The starting design was a 67-residue minibinder that laid two helices and an N-terminal loop across a largely helical face of its target, an anti-sigma factor antagonist from a candidate division KSB1 bacterium.

Target sequence: MQLIANTAEGITTLNLHGKLDSFTSNRLQEELLGLLVEGARKVIVDFSQVDYISSAGIRVFYVAAQRLEEISGRMVFCALPPHVKKIFDIVDMSSEFKIFATPGEAFRHLREEVS

Starting binder: MSFFKFSKEVKELIEKRLDAAAEIDAILEQEMRESGDEEERKELIRLIEALHESFGAFMREIKRENQ

The predicted pose of the binder on its target:
Amino acid sequence: MQLIANTAEGITTLNLHGKLDSFTSNRLQEELLGLLVEGARKVIVDFSQVDYISSAGIRVFYVAAQRLEEISGRMVFCALPPHVKKIFDIVDMSSEFKIFATPGEAFRHLREEVS
Amino acid sequence: MSFFKFSKEVKELIEKRLDAAAEIDAILEQEMRESGDEEERKELIRLIEALHESFGAFMREIKRENQ
Repeated sequence: MQLIANTAEGITTLNLHGKLDSFTSNRLQEELLGLLVEGARKVIVDFSQVDYISSAGIRVFYVAAQRLEEISGRMVFCALPPHVKKIFDIVDMSSEFKIFATPGEAFRHLREEVS
Repeated sequence: MSFFKFSKEVKELIEKRLDAAAEIDAILEQEMRESGDEEERKELIRLIEALHESFGAFMREIKRENQ
């Protein structure tokens, strides 16, 4: 599992690669929370290269979302492969978070928010 | 209803339920890594999917009770 982060216009896009499971979730959590400590406030999580997500992976995003709320930040998701989208629907995450088909749509959404 | 609108007590309940699910997923995922049998692996995948469904049902009930 790899995470690549890019920031433009105050929006940080995370490109995740591989499996988000019990073997990878602690590192993912450390990296994601570290970005928040470094000042990330508007975050896009791009799932286009994610093969699998388990409950441990889902937990990471609930923890990150709670931290972002505490600092008035935002987290949205994009480019969910069908298998990942199915899991998001099953665990009812789709009702909690905004999910976009593409990173461009997610970016426009966060850029258009009035601060 | 969003996770962020829940009380601290309800958020802790959700976190505990997700921690338990993550622990069970870890056991099943380790068994999948060690399995050489495709039918066993398919059954383990089914169990992981059932765990996701159980958590989803829990979340929908929590949201319904706290509307």

The structures and binding effects described here all came from computation, not experiment.

Along the binder's first helix, Lys11 and Asp19 formed salt bridges with target Glu69 and Arg59, Leu18 nestled against target Ile58, Arg59 and Tyr62, and Asp25 and Glu29 hydrogen-bonded to a patch of target serines. The second helix covered target Ile87, Ile90 and Val91, with its Lys63 reaching target Asp92 and Glu96. In the binder's loop, Phe3 and Phe4 lay around target Gln66.

The first trial, Asp19Asn with Ala21Asp, was predicted to bind better and became the current lead. Binder residue 19 exchanged its salt bridge to target Arg59 for a hydrogen bond, while residue 21 still only grazed target Ser55. These contacts offered no clear reason for the gain.

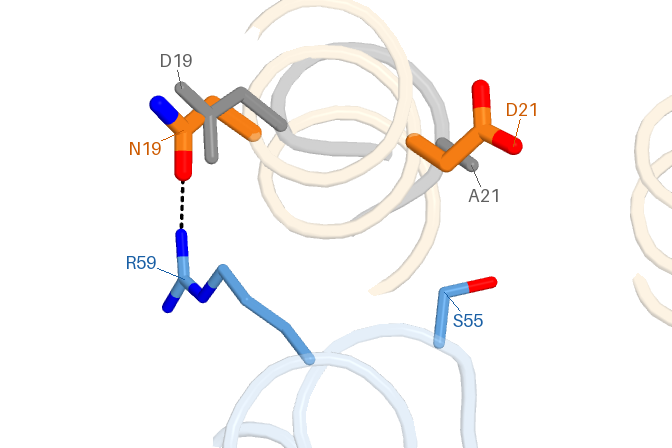
Asp19Asn and Ala21Asp beside target Ser55 and Arg59, with old side chains in gray, new ones in orange and target residues in blue. Here and below, any dashes link polar atoms that lie close in one sampled model; the text counts only contacts that most of the models share.

With Lys8Pro and Ala26Lys, the modelled interface improved, and both were kept. Binder position 8 had no lasting contact either way, but the longer side chain at 26 settled against target Ser22, which alanine had hardly reached. That extra reach may have helped, though neither mutation was tested alone.

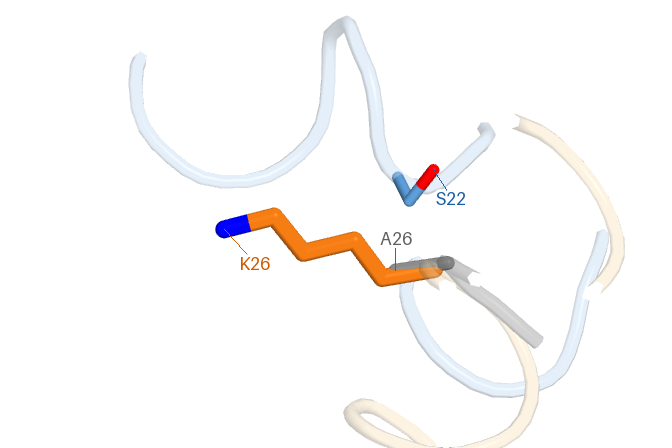
Ala26Lys next to target Ser22.

Asn19Asp and Glu29Ser came out behind the current lead in the prediction. The salt bridge to target Arg59 returned, but the short serine lost glutamate's hydrogen bonds to target Ser22 and Ser54. Those bonds may have been worth keeping even with a like charge, the target's Asp21, close by.

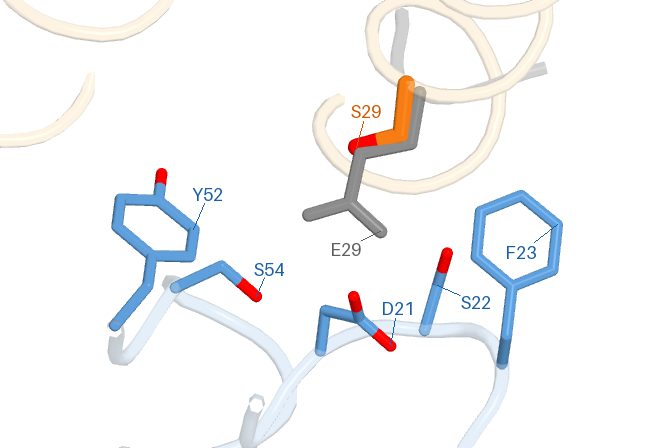
Glu29Ser among target Asp21, Ser22, Phe23, Tyr52 and Ser54.

Next came Glu15Phe and Lys63Arg, which were predicted to bind better and joined the current lead. Where glutamate had found no steady partner, the new ring on the first helix rested against target Tyr62, Val63 and Gln66. The arginine preserved the salt bridges to target Asp92 and Glu96 but dropped a hydrogen bond to Ser95. Surface buried by the ring was a plausible source of the pair's gain.

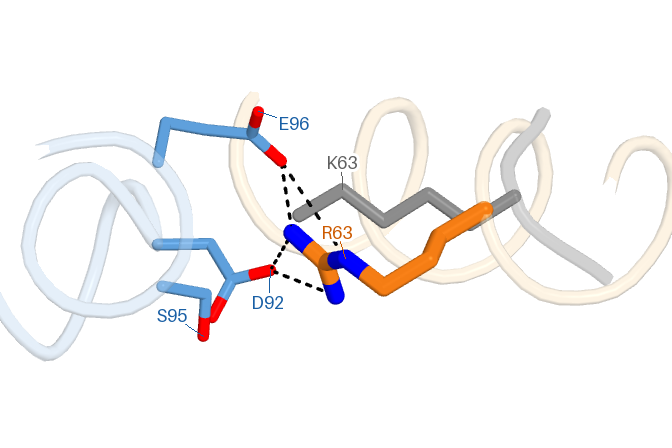
Lys63Arg with target Asp92, Ser95 and Glu96.

Leu51His and Phe55Met, both on the second helix, made the modelled interface deteriorate sharply. Methionine still met target Val91 but lost the ring's contact with target Tyr62, touching Ser55 instead. Binder position 51 stayed at the margin. Lost aromatic contact, or a polar histidine unsettling the binder's own core, could have been responsible.

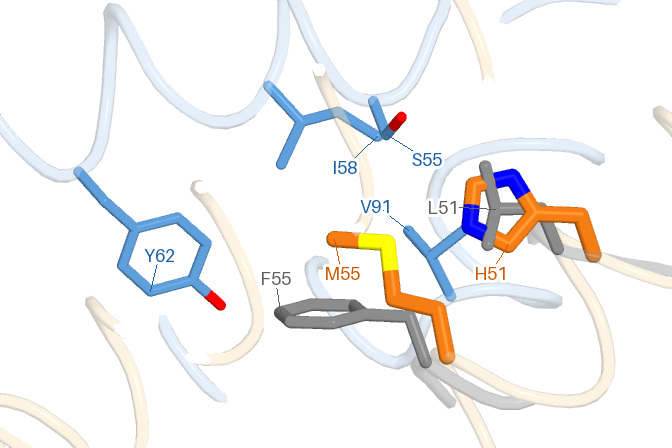
Phe55Met and Leu51His near target Ser55, Ile58, Tyr62 and Val91.

The trial of Leu18Ala and Gly56Glu fell far behind in the prediction. The binder could not be placed reliably, so there were no new contacts to read. Alanine presumably left a gap beside target Arg59 and Tyr62, while glutamate may have brought unwelcome bulk and charge toward target Ile90, Val91 and Asp92.

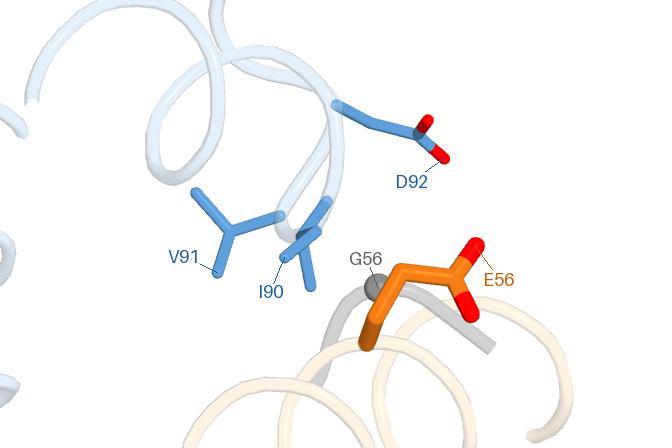
Gly56Glu with target Ile90, Val91 and Asp92.

Phe4Leu with Lys26Gln left predicted binding essentially unchanged, and the current lead stood. Leucine took over the ring's contacts with target Ala65 and Glu69, and glutamine leaned on target Ser22 as lysine had. Neither the ring nor the positive charge seemed essential at these sites.

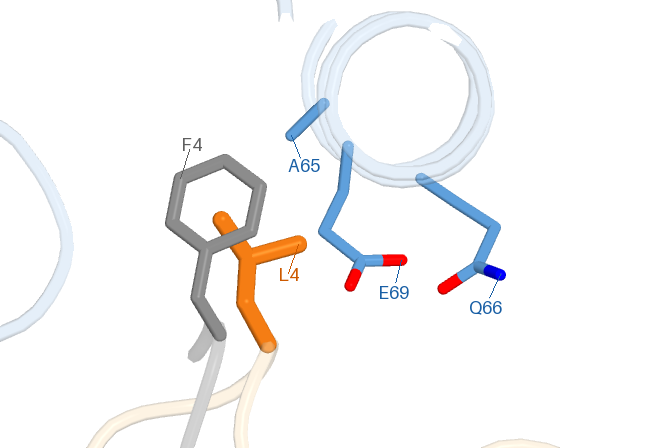
Phe4Leu beside target Ala65, Gln66 and Glu69.

A design carrying Lys11Leu and Asp21Glu was predicted to bind much worse. Leucine could not replace the salt bridge to target Glu69 and only brushed Gln66, while binder residue 21 remained peripheral. The missing charge pair was the likelier cause.

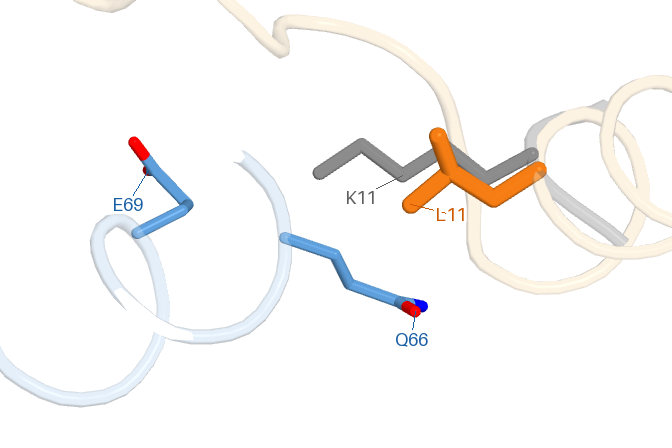
Lys11Leu near target Gln66 and Glu69.

The modelled interface deteriorated with Asp25Tyr and Lys26Thr. Aspartate had hydrogen-bonded to target Ser54 and the backbone of Ala56, whereas tyrosine merely lay against target Ser54 and Ser55. Threonine also largely withdrew from target Ser22. A small carboxylate suits the exposed backbone amides at the start of a helix, which may be why aspartate fitted this spot on the target.

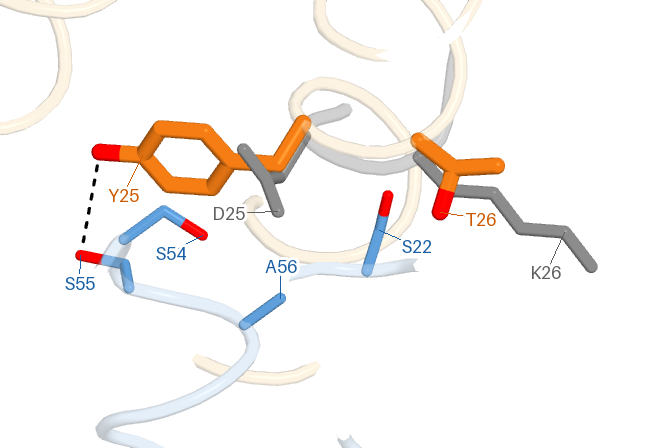
Asp25Tyr and Lys26Thr with target Ser22, Ser54, Ser55 and Ala56.

Ser2Lys, Leu18Gln and Glu29Ile together came out far behind in the prediction. Isoleucine touched target Tyr52 but could not supply the hydrogen bonds to Ser22 and Ser54. Glutamine put a polar group in leucine's place beside target Arg59 and Tyr62, and binder residue 2 shifted its hydrogen bonding from the backbone of target Ser95 to that of Glu96. Several costs may have added up.

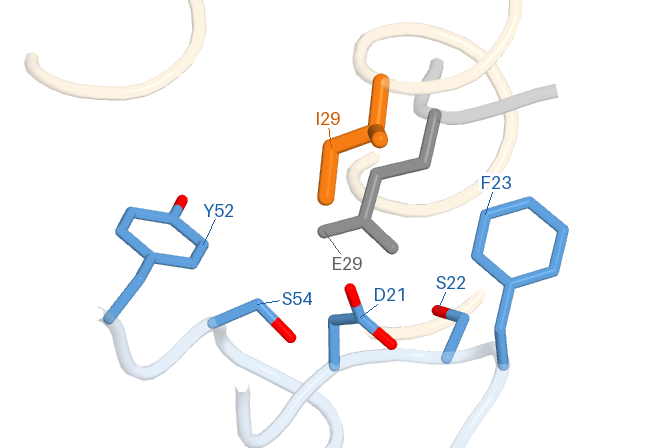
Glu29Ile among target Asp21, Ser22, Phe23, Tyr52 and Ser54.

Combining Phe6Trp, Asp25Arg and Leu51Phe gave much worse predicted binding. Tryptophan gained a hydrogen bond to target Glu96, but arginine gave up aspartate's bonds to target Ser54 and Ala56, bonding to Ser55 instead. Binder Phe51 found no stable contact, and its neighbour Phe55 parted from target Tyr62, suggesting that the bulkier residues disturbed the fit.

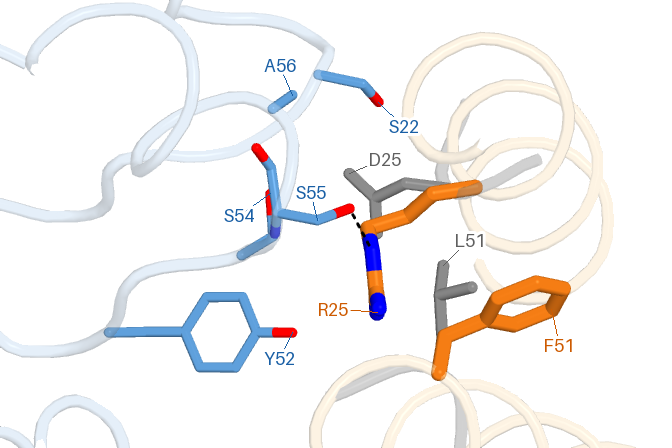
Asp25Arg and Leu51Phe with target Ser22, Tyr52, Ser54, Ser55 and Ala56.

Leu18Gln paired with Arg33Lys was predicted to bind worse. Both kept their partners, glutamine against target Arg59 and Tyr62 and lysine against target Phe23. A likely cost was partly burying a polar amide with no hydrogen bond to the target in return.

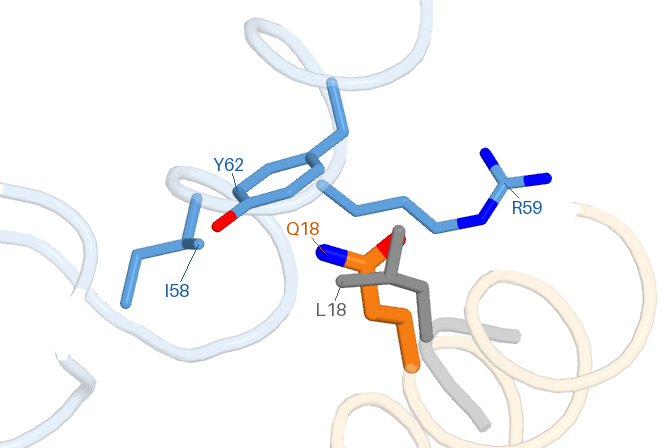
Leu18Gln beside target Ile58, Arg59 and Tyr62.

After Leu18Phe and Glu53Gln, the modelled interface deteriorated markedly. The ring added target Ile58 to leucine's contacts, and binder residue 53 stayed on target Ile90. However, binder Phe15 lost target Gln66 and binder Asp25 rearranged its hydrogen bonds, so the larger side chain may have nudged the first helix out of its seat.

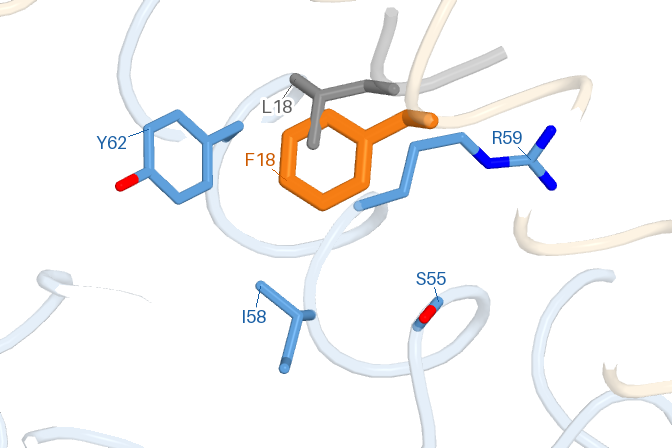
Leu18Phe with target Ser55, Ile58, Arg59 and Tyr62.

Phe4Val and Gly56Val finished far behind the current lead in the prediction. The loop valine retained target Ala65 and Glu69, while the helix valine pressed on target Ile90 and Val91, which glycine had only skimmed. Both trials that replaced binder Gly56 fared badly, hinting at little room there, though each included another mutation.

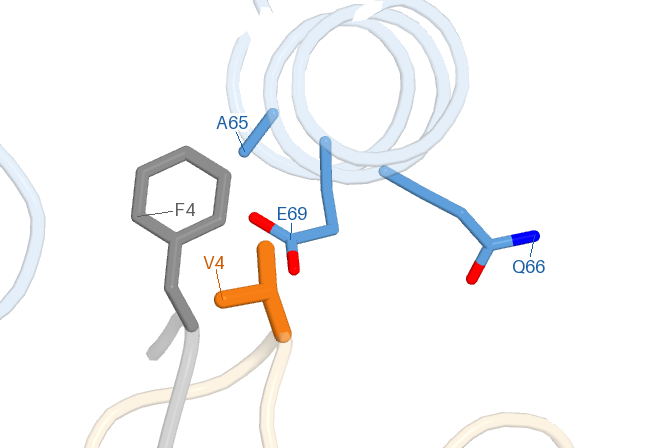
Phe4Val near target Ala65, Gln66 and Glu69.

Asp25Tyr with Met59Phe was predicted to bind far worse. Tyrosine again forfeited the hydrogen bonds to target Ser54 and Ala56. The new phenylalanine reached target Asp92 as well as Glu96, but an oily ring between acidic residues probably offered little compensation, and binder Phe55 lost target Tyr62.

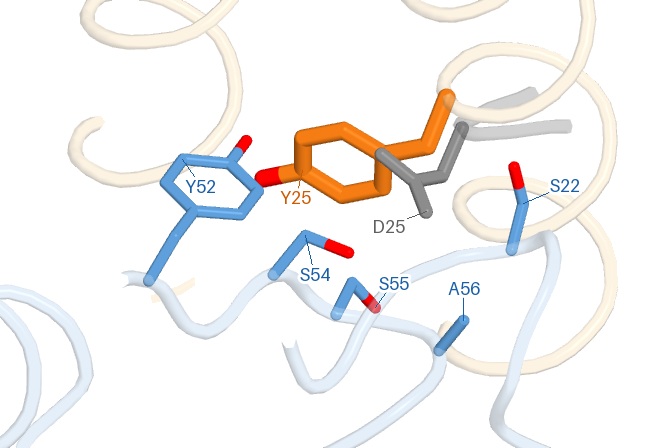
Asp25Tyr among target Ser22, Tyr52, Ser54, Ser55 and Ala56.

Met1Ser, Phe3Gln and Phe6Tyr, all in the N-terminal loop, came out ahead in the prediction and were carried forward. Binder residue 1 lost its backbone bond to target Glu96, while the tyrosine now hydrogen-bonded to that glutamate. Glutamine gave up the old ring's contacts and bonded to the backbone of target Met75, and binder Phe4 moved onto the vacated target Tyr62 and Gln66. The loop as a whole seemed to have found a better arrangement.

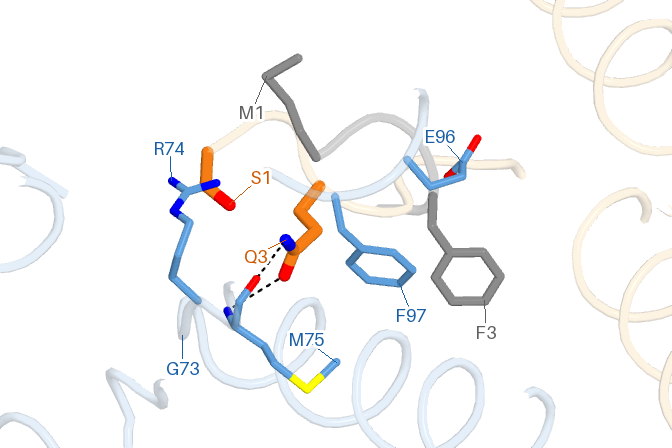
Phe3Gln and Met1Ser near target Arg74, Met75 and Glu96, with the old binder overlaid on the new pose.

Asp37Ser and Glu53Gln made no appreciable difference to predicted binding and were not kept. Binder residue 37, in the loop between the helices, had no regular contact, and glutamine met target Ile90 just as glutamate had. This tolerance pointed to Leu18Phe as the main problem in the earlier pairing with Glu53Gln.

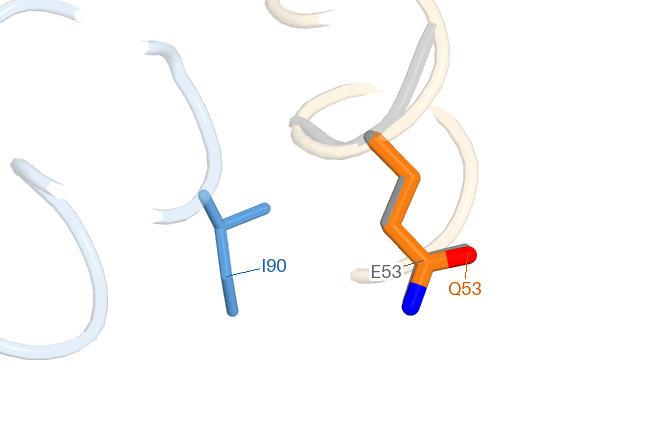
Glu53Gln beside target Ile90.

Gln30Lys and Ile48Val came out about level with the current lead in the prediction, so it stayed in place. Both sat at the rim, where little seemed at stake: lysine lost a faint contact with target Phe23, and valine kept one with target Tyr52.

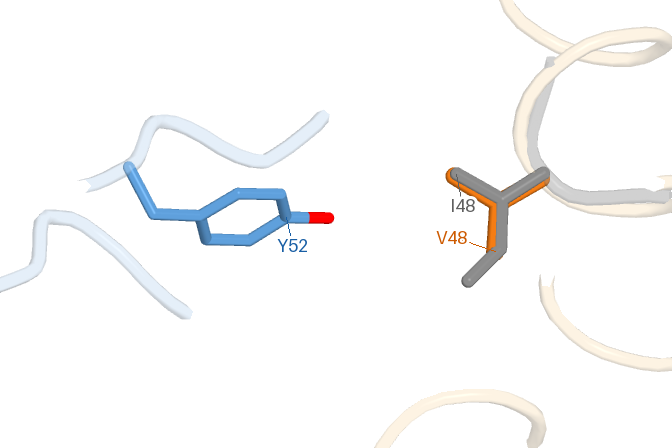
Ile48Val next to target Tyr52.

The best design overall carried Met1Ser, Phe3Gln, Phe6Tyr, Lys8Pro, Glu15Phe, Asp19Asn, Ala21Asp, Ala26Lys and Lys63Arg. It was predicted to bind far better than the starting design, with a confidently modelled interface.

Final binder: SSQFKYSPEVKELIFKRLNADAEIDKILEQEMRESGDEEERKELIRLIEALHESFGAFMREIRRENQ

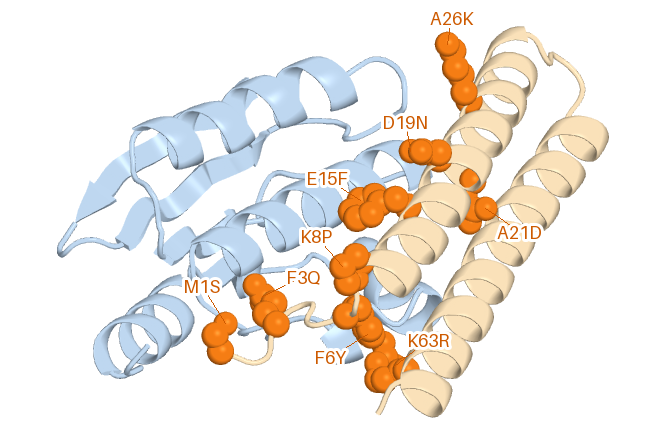
The final complex, with the target in pale blue, the binder in pale orange and side chains that differ from the start as orange spheres.

Against this target, the predictions favored a hydrophobic centre with polar anchors on either side, although mutations always came in groups and each position's role was inferred. At the centre, binder Phe4, Phe15, Leu18 and Phe55 gathered around target Tyr62, with leucine preferred at 18 over smaller, larger or polar replacements. On one side, binder Asp25 and Glu29 supplied carboxylates to target Ser22, Ser54 and Ser55, alongside a long side chain at 26. On the other, positive charges at binder positions 11 and 63 paired with target Glu69, Asp92 and Glu96, and the loop did well with hydrogen-bonding side chains at 3 and 6.

Conservative changes at the rim were tolerated. The predictions went against designs that put bulk at binder position 25, stripped the hydrogen bonds from 29, removed the charge at 11 or the ring at 55, introduced rings at 51 or 59, or gave Gly56 a side chain.